The target is a CobW domain-containing protein from Strongyloidea.

Target sequence: MFDVIILNEVTHEISDMAEFFKRLKVLLKENAPIVVLSRPKNPPLPVPESCLLLWRKLAPTREEIIAAAKAAQLNHTSFSAAVPISVDRFEWEKILYSGCFPAVKNTIKCTEKEIRDYCNNISGKVAFEEKLNIFLLKDS

Starting binder sequence: MEMRPLRNSDLEGAVKITEHRPPDDPDMRITLYQKRADGRLLTIVEVERPDVAVVFSENRFPIN

This is the structural model for those sequences.
């Protein structure tokens, strides 16, 4: 029995999310939450559009996550956090070569040519706000 | 990504981005921080209840 369960950027890998949430409910202590951290289906990332195709296919919407929680008879609250990022173009190029984000590197990915072509059109810094959606799911 | 119990050193040099107190769990806090450490730009997520504090960091942007 757990005091908290954290699902960090794994919702794009779950085929039956409501059933998965029902299985997790059984593992929780009374009043213990499931915390779900997910990137939006349409993430505001300064990357070539081709790098997002698989992610967009696999990632659930916020509404789909909430619907799965409701189907599992879990109360839910959610909020979104904006994380400011400012790096120079060479740092950004290195980030993209490394697979962008460790947790999702197999689903948000670019070829070396796509990265090079994209970054060669950047003068100076890459500045944006990354979004993270956070869901709190509870049995009560 | 690394999940483990909170240590004081985890938050040294970190800048708080946001804090959320869920209205249906007043004893819980979820706090996000940003930190430059070990050649990386880290987003650190702290999930805290009175008897449990869990922190994990995500290496989102290697900058070495």
């Amino acid at each position: 029995m757990f005091d908290v369960i954290i699902l960090n950027e794994v919702t794009h890998e779950i085929s039956d999310m409501a059933e998965f949430f029902k299985r997790l409910k059984v593992l929780l202590k009374e009043n213990a939450p499931i915390v779900v951290l997910s990137r939006p289906k349409n993430p505001p990332l300064p990357v070539p559009e081709s790098c997002l195709l698989l992610w967009r296919k696999l990632a659930p919407t916020r509404e789909e996550i909430i619907a799965a929680a409701k189907a599992a008879q879990l109360n839910h609250t959610s909020f979104s956090a904006a994380v400011p990022i400012s790096v120079d173009r060479f740092e950004w190029e290195k980030i993209l070569y490394s697979g962008c984000f460790p947790a999702v590197k197999n689903t948000i990915k670019c070829t070396e040519k796509e990265i090079r072509d994209y970054c060669n059109n950047i003068s100076g810094k890459v500045a944006f706000e990354e979004k993270l959606n956070i869901f709190l799911l509870k049995d009560s | 990504m690394e999940m483990r119990p909170l240590r004081n050193s985890d938050l040294e040099g970190a800048v708080k981005i946001t804090e959320h107190r869920p209205p249906d769990d007043p004893d819980m806090r979820i706090t996000l921080y940003q930190k430059r450490a070990d050649g990386r730009l880290l987003t650190i997520v702290e999930v805290e209840r009175p008897d449990v504090a869990v922190v994990f960091s995500e290496n989102r942007f290697p900058i070495n």

All structures and changes in binding described here are computed from modelled interfaces, not measured.

The first step applies p.Leu41Lys/p.Glu58Met/p.Asn59Tyr to the starting binder, the initial baseline. Binder Leu41 rests against target Ile85, Glu58 lies near the like-charged target Glu9, and Asn59 grazes target Pro102. The predicted effect is negative, and the variant cannot be placed reliably. A charged lysine beside a hydrophobic isoleucine may cost more than relieving the repulsion returns.

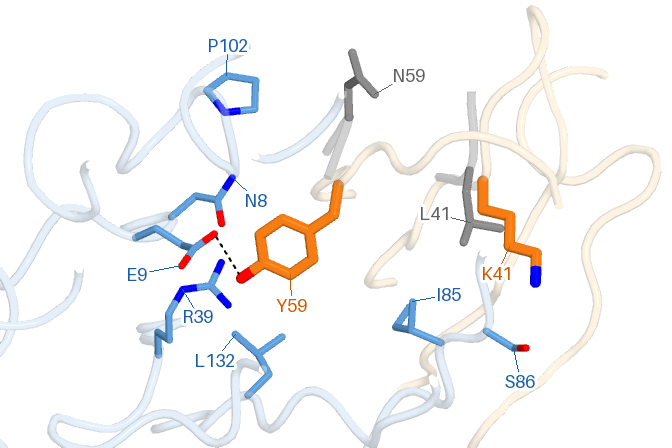
The sites of p.Asn59Tyr/p.Leu41Lys near target Ile85 and Pro102, with old side chains gray, new ones orange and target residues blue. Throughout, dashed lines are the polar contacts of just the one model drawn; a bond that most other predictions lack is treated as absent in the text.

In p.His20Asn/p.Ile30Thr/p.Leu41Ala, the original histidine and isoleucine both contact target Phe79, the isoleucine also meets target Ile134, and the leucine covers target Ile85. Computed binding goes down sharply, leaving no dependable pose. All three replacements are smaller, which suggests that too much nonpolar packing is withdrawn at once.

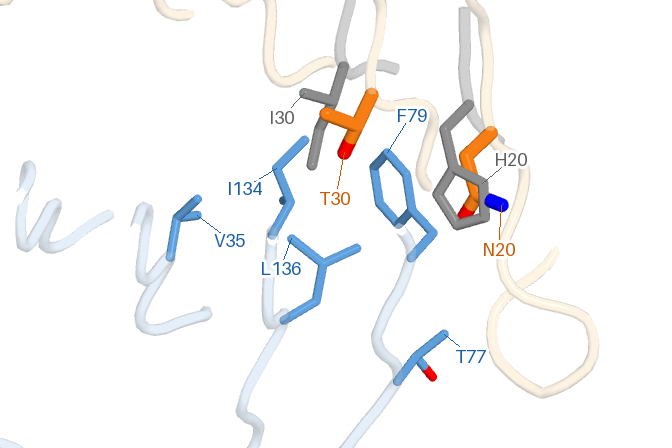
The substitutions p.Ile30Thr/p.His20Asn beside target Phe79, Ile134 and Leu136.

The pair p.Leu41Ala/p.Arg60Tyr alters the leucine on target Ile85 and an arginine that forms salt bridges with target Glu9 and Glu130, close to the like-charged target Arg39. The result is a predicted loss. The new geometry is uncertain, but alanine has less reach than leucine and tyrosine lacks a positive charge, so either could contribute.

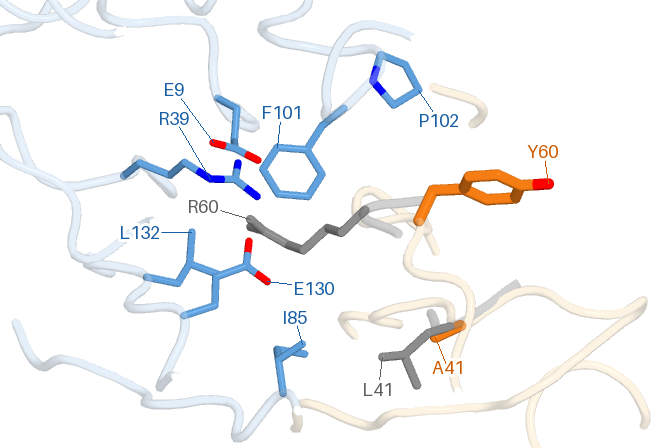
The sites of p.Arg60Tyr/p.Leu41Ala, with target Glu9, Ile85 and Glu130.

Next, p.Arg36Tyr/p.Phe61Leu replaces an arginine that brushes target Ser86 and Glu91, and a phenylalanine seated among target Ile85, Trp92, Ile95, Phe101 and Phe128. The step is disfavored by the calculation, and no trustworthy complex emerges. Leucine may fill this hydrophobic pocket less completely than a ring, although its effect is not isolated.

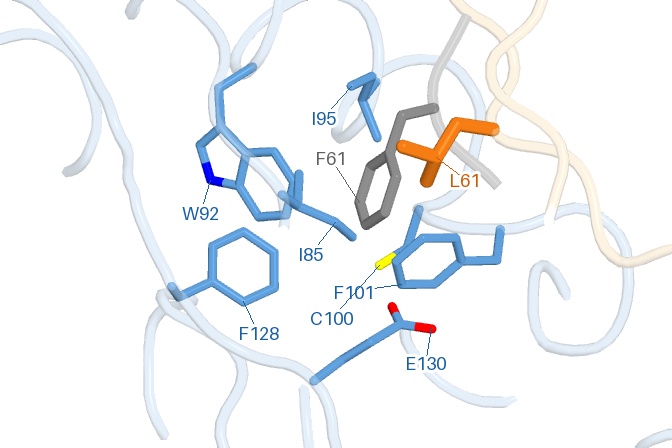
The substitution p.Phe61Leu among target Ile85, Trp92, Ile95 and Phe101.

The step p.Pro22Gln/p.Asp24Arg/p.Arg60Lys changes the salt-bridging arginine and two binder loop residues: a proline lying on target Leu136 and an aspartate skimming target Thr77, Leu136 and Lys138. It is computed to be unfavorable, with the binder's placement unresolved. Lysine preserves the charge at position 60 but not arginine's geometry, while the loop may lose packing and be repelled by target Lys138.

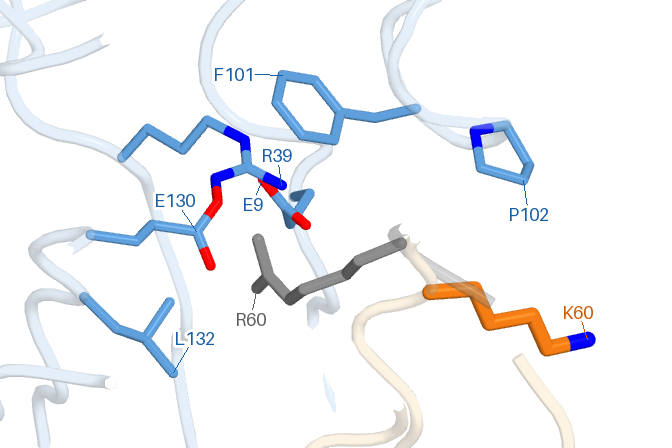
The substitution p.Arg60Lys near target Glu9, Arg39 and Glu130.

With p.Met1His/p.Val52His, histidines replace a methionine that has no stable target partner and a valine that contacts target Asp3. Computed binding is essentially unchanged. Binder His1 lightly touches target Ile6 and Asn8, and binder His52 only grazes target Asp3. Both positions appear peripheral, and neither substitution is kept.

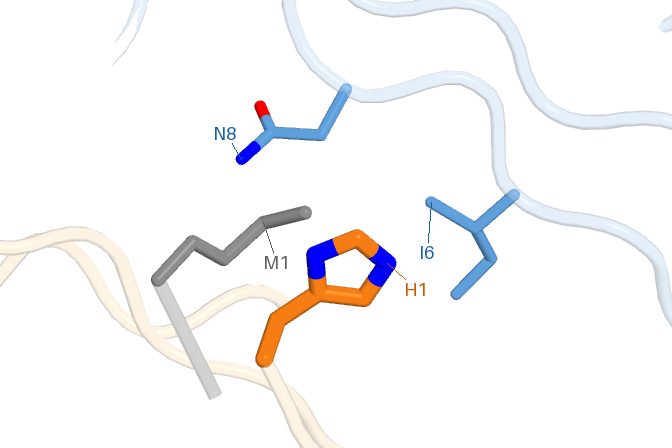
The substitution p.Met1His beside target Ile6 and Asn8.

The combination p.Ile17Leu/p.Leu32Met/p.Phe61Asn involves residues that contact, respectively, target Val83, target Ile134 and the pocket around target Ile95. The predicted effect is negative, and the model settles on no reliable pose. A small polar amide seems poorly suited to that pocket, though the two conservative substitutions could also disturb packing.

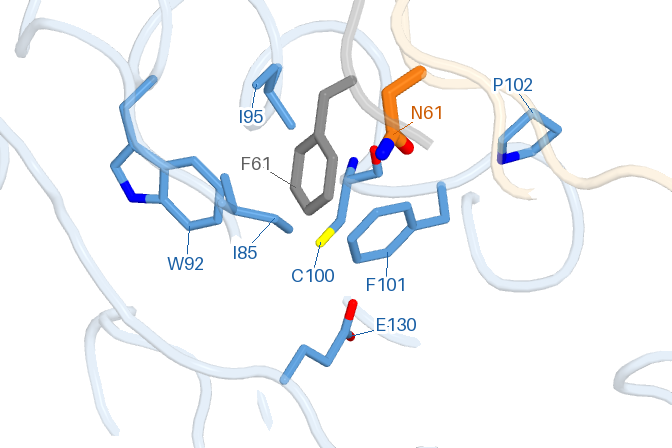
The substitution p.Phe61Asn with target Ile85, Trp92, Ile95 and Phe101.

In p.Val52Ala/p.Glu58Ile/p.Phe61Gln, the same phenylalanine changes along with the valine on target Asp3 and the glutamate near target Glu9. The predicted effect is neutral, so the baseline stands. The binder shifts: its Ala52 still meets target Asp3, Ile58 brushes target Asn8, and Gln61 lies against target Pro102. Binder Leu41 now reaches target Ile95 and Phe101, and Gly39 makes a backbone hydrogen bond to target Ser98, while binder Ile30 and Gln34 lose their contacts with target Ile134 and Pro84. Leucine may be taking over part of the ring's role, so an aromatic residue at position 61 is not indispensable.

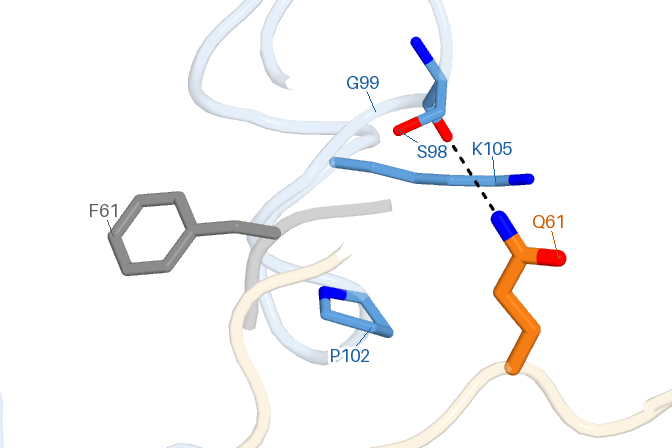
The substitution p.Phe61Gln near target Ser98 and Pro102, with the old binder superposed on the new pose.

The step p.Gln34Met/p.Phe61Gly replaces the pocket phenylalanine and a glutamine that hydrogen-bonds to the backbone of target Pro84. Computed binding goes down, and the new contacts cannot be assigned. Methionine cannot donate that hydrogen bond and glycine offers the pocket no side chain, apparently without adequate compensation elsewhere.

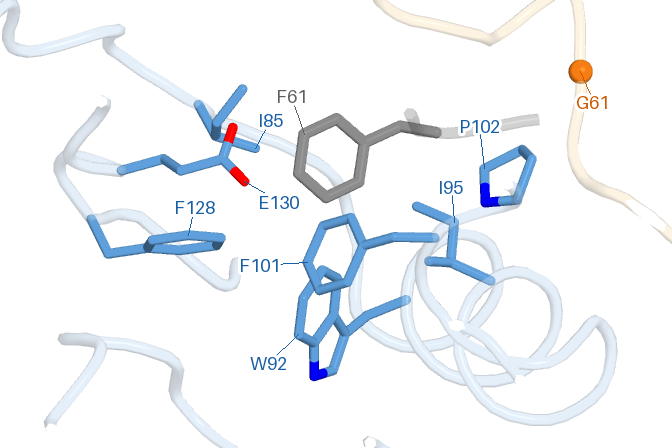
The substitution p.Phe61Gly near target Trp92, Ile95 and Phe101, with the variant superposed on the earlier pose.

Before p.Thr18Ser/p.Leu32Ile/p.Gln34Leu, the threonine skims target Ala81, the leucine contacts target Ile134, and the glutamine bonds to target Pro84. The calculation disfavors the step and yields no firm placement. Removing the amide is again a plausible cost, and isoleucine's different branching may add to it.

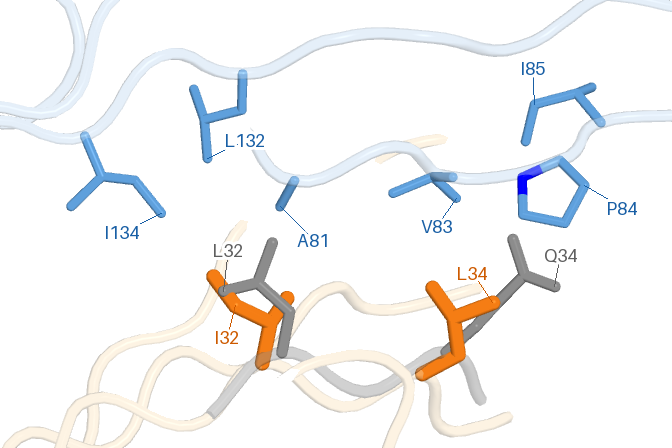
The substitutions p.Leu32Ile/p.Gln34Leu beside target Val83, Pro84 and Ile134.

The pair p.Leu32Thr/p.Arg60Val changes the leucine on target Ile134 and the arginine paired with target Glu9 and Glu130. A predicted loss follows, without a credible pose. Threonine offers less hydrophobic surface and valine cannot form salt bridges, so either may be responsible.

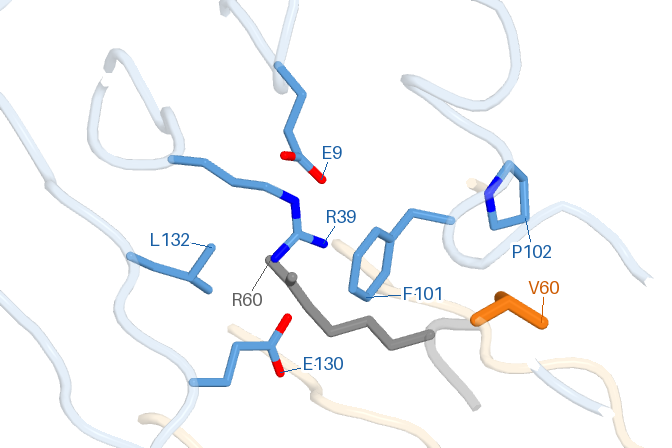
The substitution p.Arg60Val with target Glu9, Arg39 and Glu130.

In p.Glu2Lys/p.Arg49Val, the original glutamate has no persistent target contact, whereas the arginine lies on target Pro33, near the positive target Lys138. Computed binding goes up, and both substitutions enter the baseline. Binder Val49 keeps the proline contact, binder Lys2 remains unengaged, and binder Asp25 now packs against its salt-bridge partner, target Lys138. Relief of repulsion with packing preserved is the likeliest explanation, although the two substitutions are not tested separately.

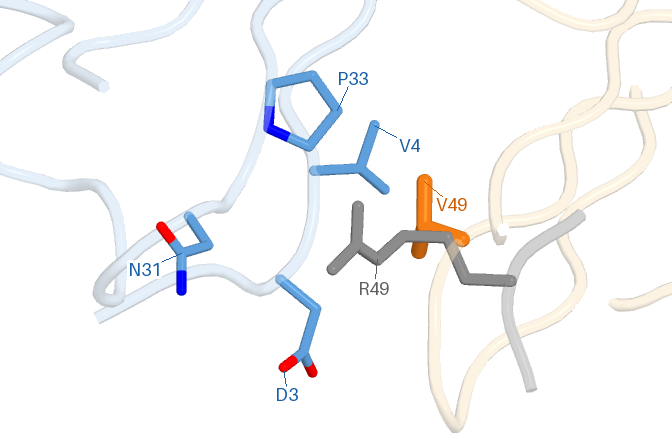
The substitution p.Arg49Val beside target Asp3, Asn31 and Pro33.

On this baseline, p.Arg40Tyr/p.Asp51Asn/p.Phe61Tyr changes two residues without stable target contacts and the pocket phenylalanine, which here also touches target Glu130. The predicted gain is large, and all three substitutions are carried forward. Binder Tyr61 sits against target Ile85, Ile95, Cys100 and Glu130 and hydrogen-bonds to that glutamate; binder Tyr40 finds no steady partner, and Asn51 grazes target Asp3. Binder Met3, Thr43 and Glu58 gain packing against target Asn8, Val83 and Leu132, respectively, while binder Leu32 leaves target Ile134. Tyrosine plausibly suits a hydrophobic pocket with an acidic edge, supplying both a ring and a hydroxyl, but it cannot be given sole credit.

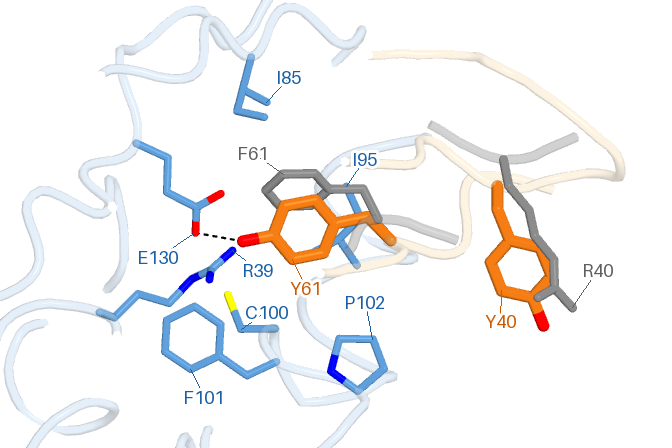
The substitutions p.Phe61Tyr/p.Arg40Tyr, with target Ile85, Ile95, Cys100 and Glu130.

The step p.Val52Ala/p.Phe56Met replaces a valine now only brushing target Asp3 and Val4, and a phenylalanine lying across target Ile6, Asn8 and Leu37. It is computed to be unfavorable. Binder Ala52 has no steady contact, and Met56 merely skims target Ile6. Packing rearranges elsewhere, and the backbone hydrogen bond from binder Glu58 to target Asn8 disappears. Flexible methionine probably supports this strand less well than a broad ring does.

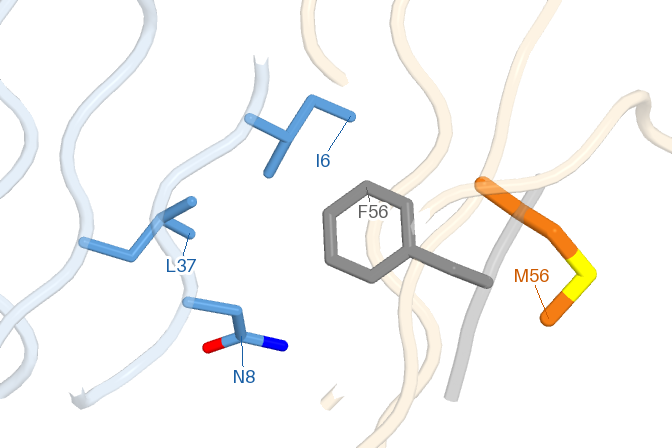
The substitution p.Phe56Met against target Ile6, Asn8 and Leu37.

With p.Ile17Leu/p.Phe56Ser, the same ring changes together with an isoleucine resting on target Pro84. The predicted effect is strongly negative. Binder Leu17 contacts target Val83 and Pro84, while binder Ser56 touches target Ile6 and hydrogen-bonds to target Asn8. Serine does not reach target Leu37, however, and binder Glu58 again loses its backbone bond. The new polar contact seems a poor exchange for the ring's hydrophobic coverage.

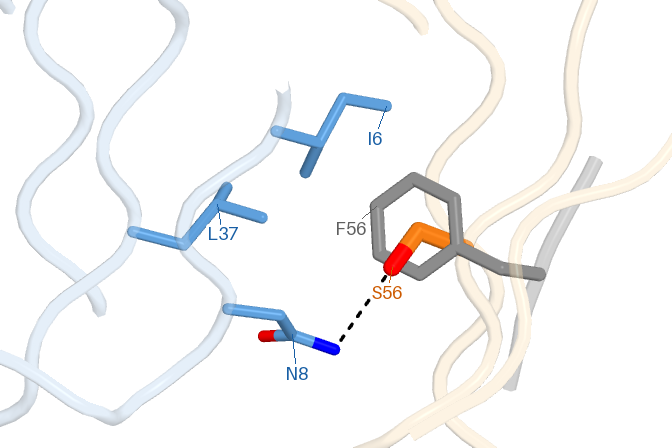
The substitution p.Phe56Ser against target Ile6, Asn8 and Leu37.

The pair p.Val15Arg/p.Phe56Met alters a valine with no regular target partner and, again, the ring over target Ile6, Asn8 and Leu37. It is strongly disfavored by the calculation. Binder Arg15 and Met56 make only glancing contact with target Pro84 and Ile6, respectively. Binder Ser57 and Asn59 gain hydrogen bonds to target Asn8 and Glu9, but these apparently cannot offset the loss of the ring and of binder Glu58's backbone bond.

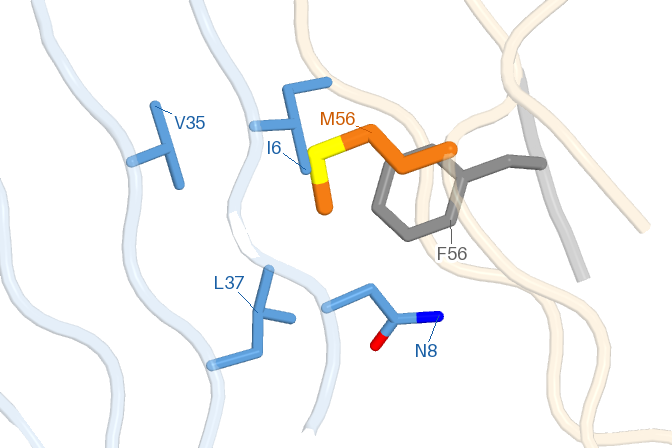
The substitution p.Phe56Met with target Ile6, Asn8, Val35 and Leu37.

The combination p.Val15Arg/p.Val52Ala/p.Phe56Met changes that ring, the unengaged valine and the valine near target Asp3 together. The predicted loss is large. Binder Met56 contacts target Ile6 and Asn8 but not Leu37, binder Arg15 and Ala52 graze target Pro84 and Asp3, and the same backbone bond is absent. Since p.Val52Ala/p.Phe56Met alone gives a smaller predicted loss, the arginine appears to add a penalty, which its faint contact does not explain.

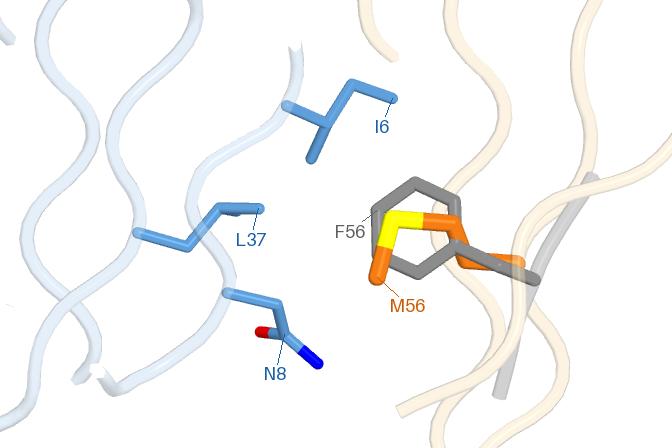
The site of p.Phe56Met beside target Ile6, Asn8 and Leu37.

In p.His20Met/p.Pro50Arg, the original histidine lies against target Phe79, and the loop proline has no lasting target contact. Computed binding goes down steeply. Binder Met20 nevertheless reaches target Thr77, Phe79 and Ile134, and Arg50 brushes target Glu30 and Asn31. New hydrogen bonds form elsewhere, while binder Met3, Ile17 and Ile30 lose packing against target Asn8, Pro84 and Leu136. These mixed changes do not account for the size of the effect; loss of proline's restraint on the loop is one possibility.

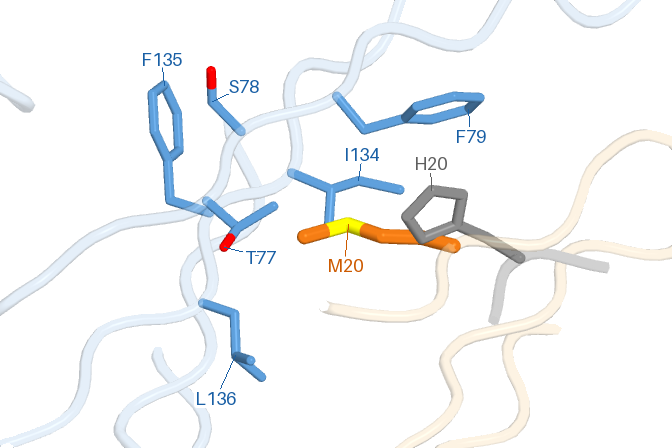
The substitution p.His20Met near target Thr77, Phe79 and Ile134.

The best design overall carries p.Glu2Lys/p.Arg40Tyr/p.Arg49Val/p.Asp51Asn/p.Phe61Tyr. It shows a large predicted gain over the start, and its interface is modelled with confidence.

Final binder sequence: MKMRPLRNSDLEGAVKITEHRPPDDPDMRITLYQKRADGYLLTIVEVEVPNVAVVFSENRYPIN

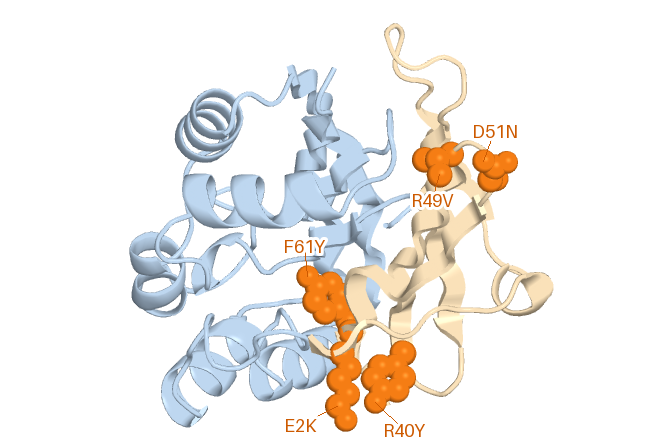
The final complex, with the target pale blue, the binder pale orange and side chains that differ from the start as orange spheres.

Against this target, the predictions favor a binder whose strands present hydrophobic side chains, including two aromatic anchors. These are Phe56, across target Ile6, Asn8 and Leu37, and Tyr61, which packs by target Ile85 and Ile95 while bonding to target Glu130. They also favor keeping binder His20 and Ile30 on target Phe79, Leu41 on target Ile85, the amide of Gln34 at the backbone of target Pro84, and arginine at binder position 60. Near target Lys138, the preferred arrangement combines the binder's acidic Asp25 with its neutral Val49.

The calculation disfavors variants that put methionine or serine at position 56, shrink several packing residues together, or introduce arginine at position 15. Removing the ring at position 61 is tolerated only in a variant whose pose shifts. Because every step combines substitutions, most of these preferences for individual positions remain inferences.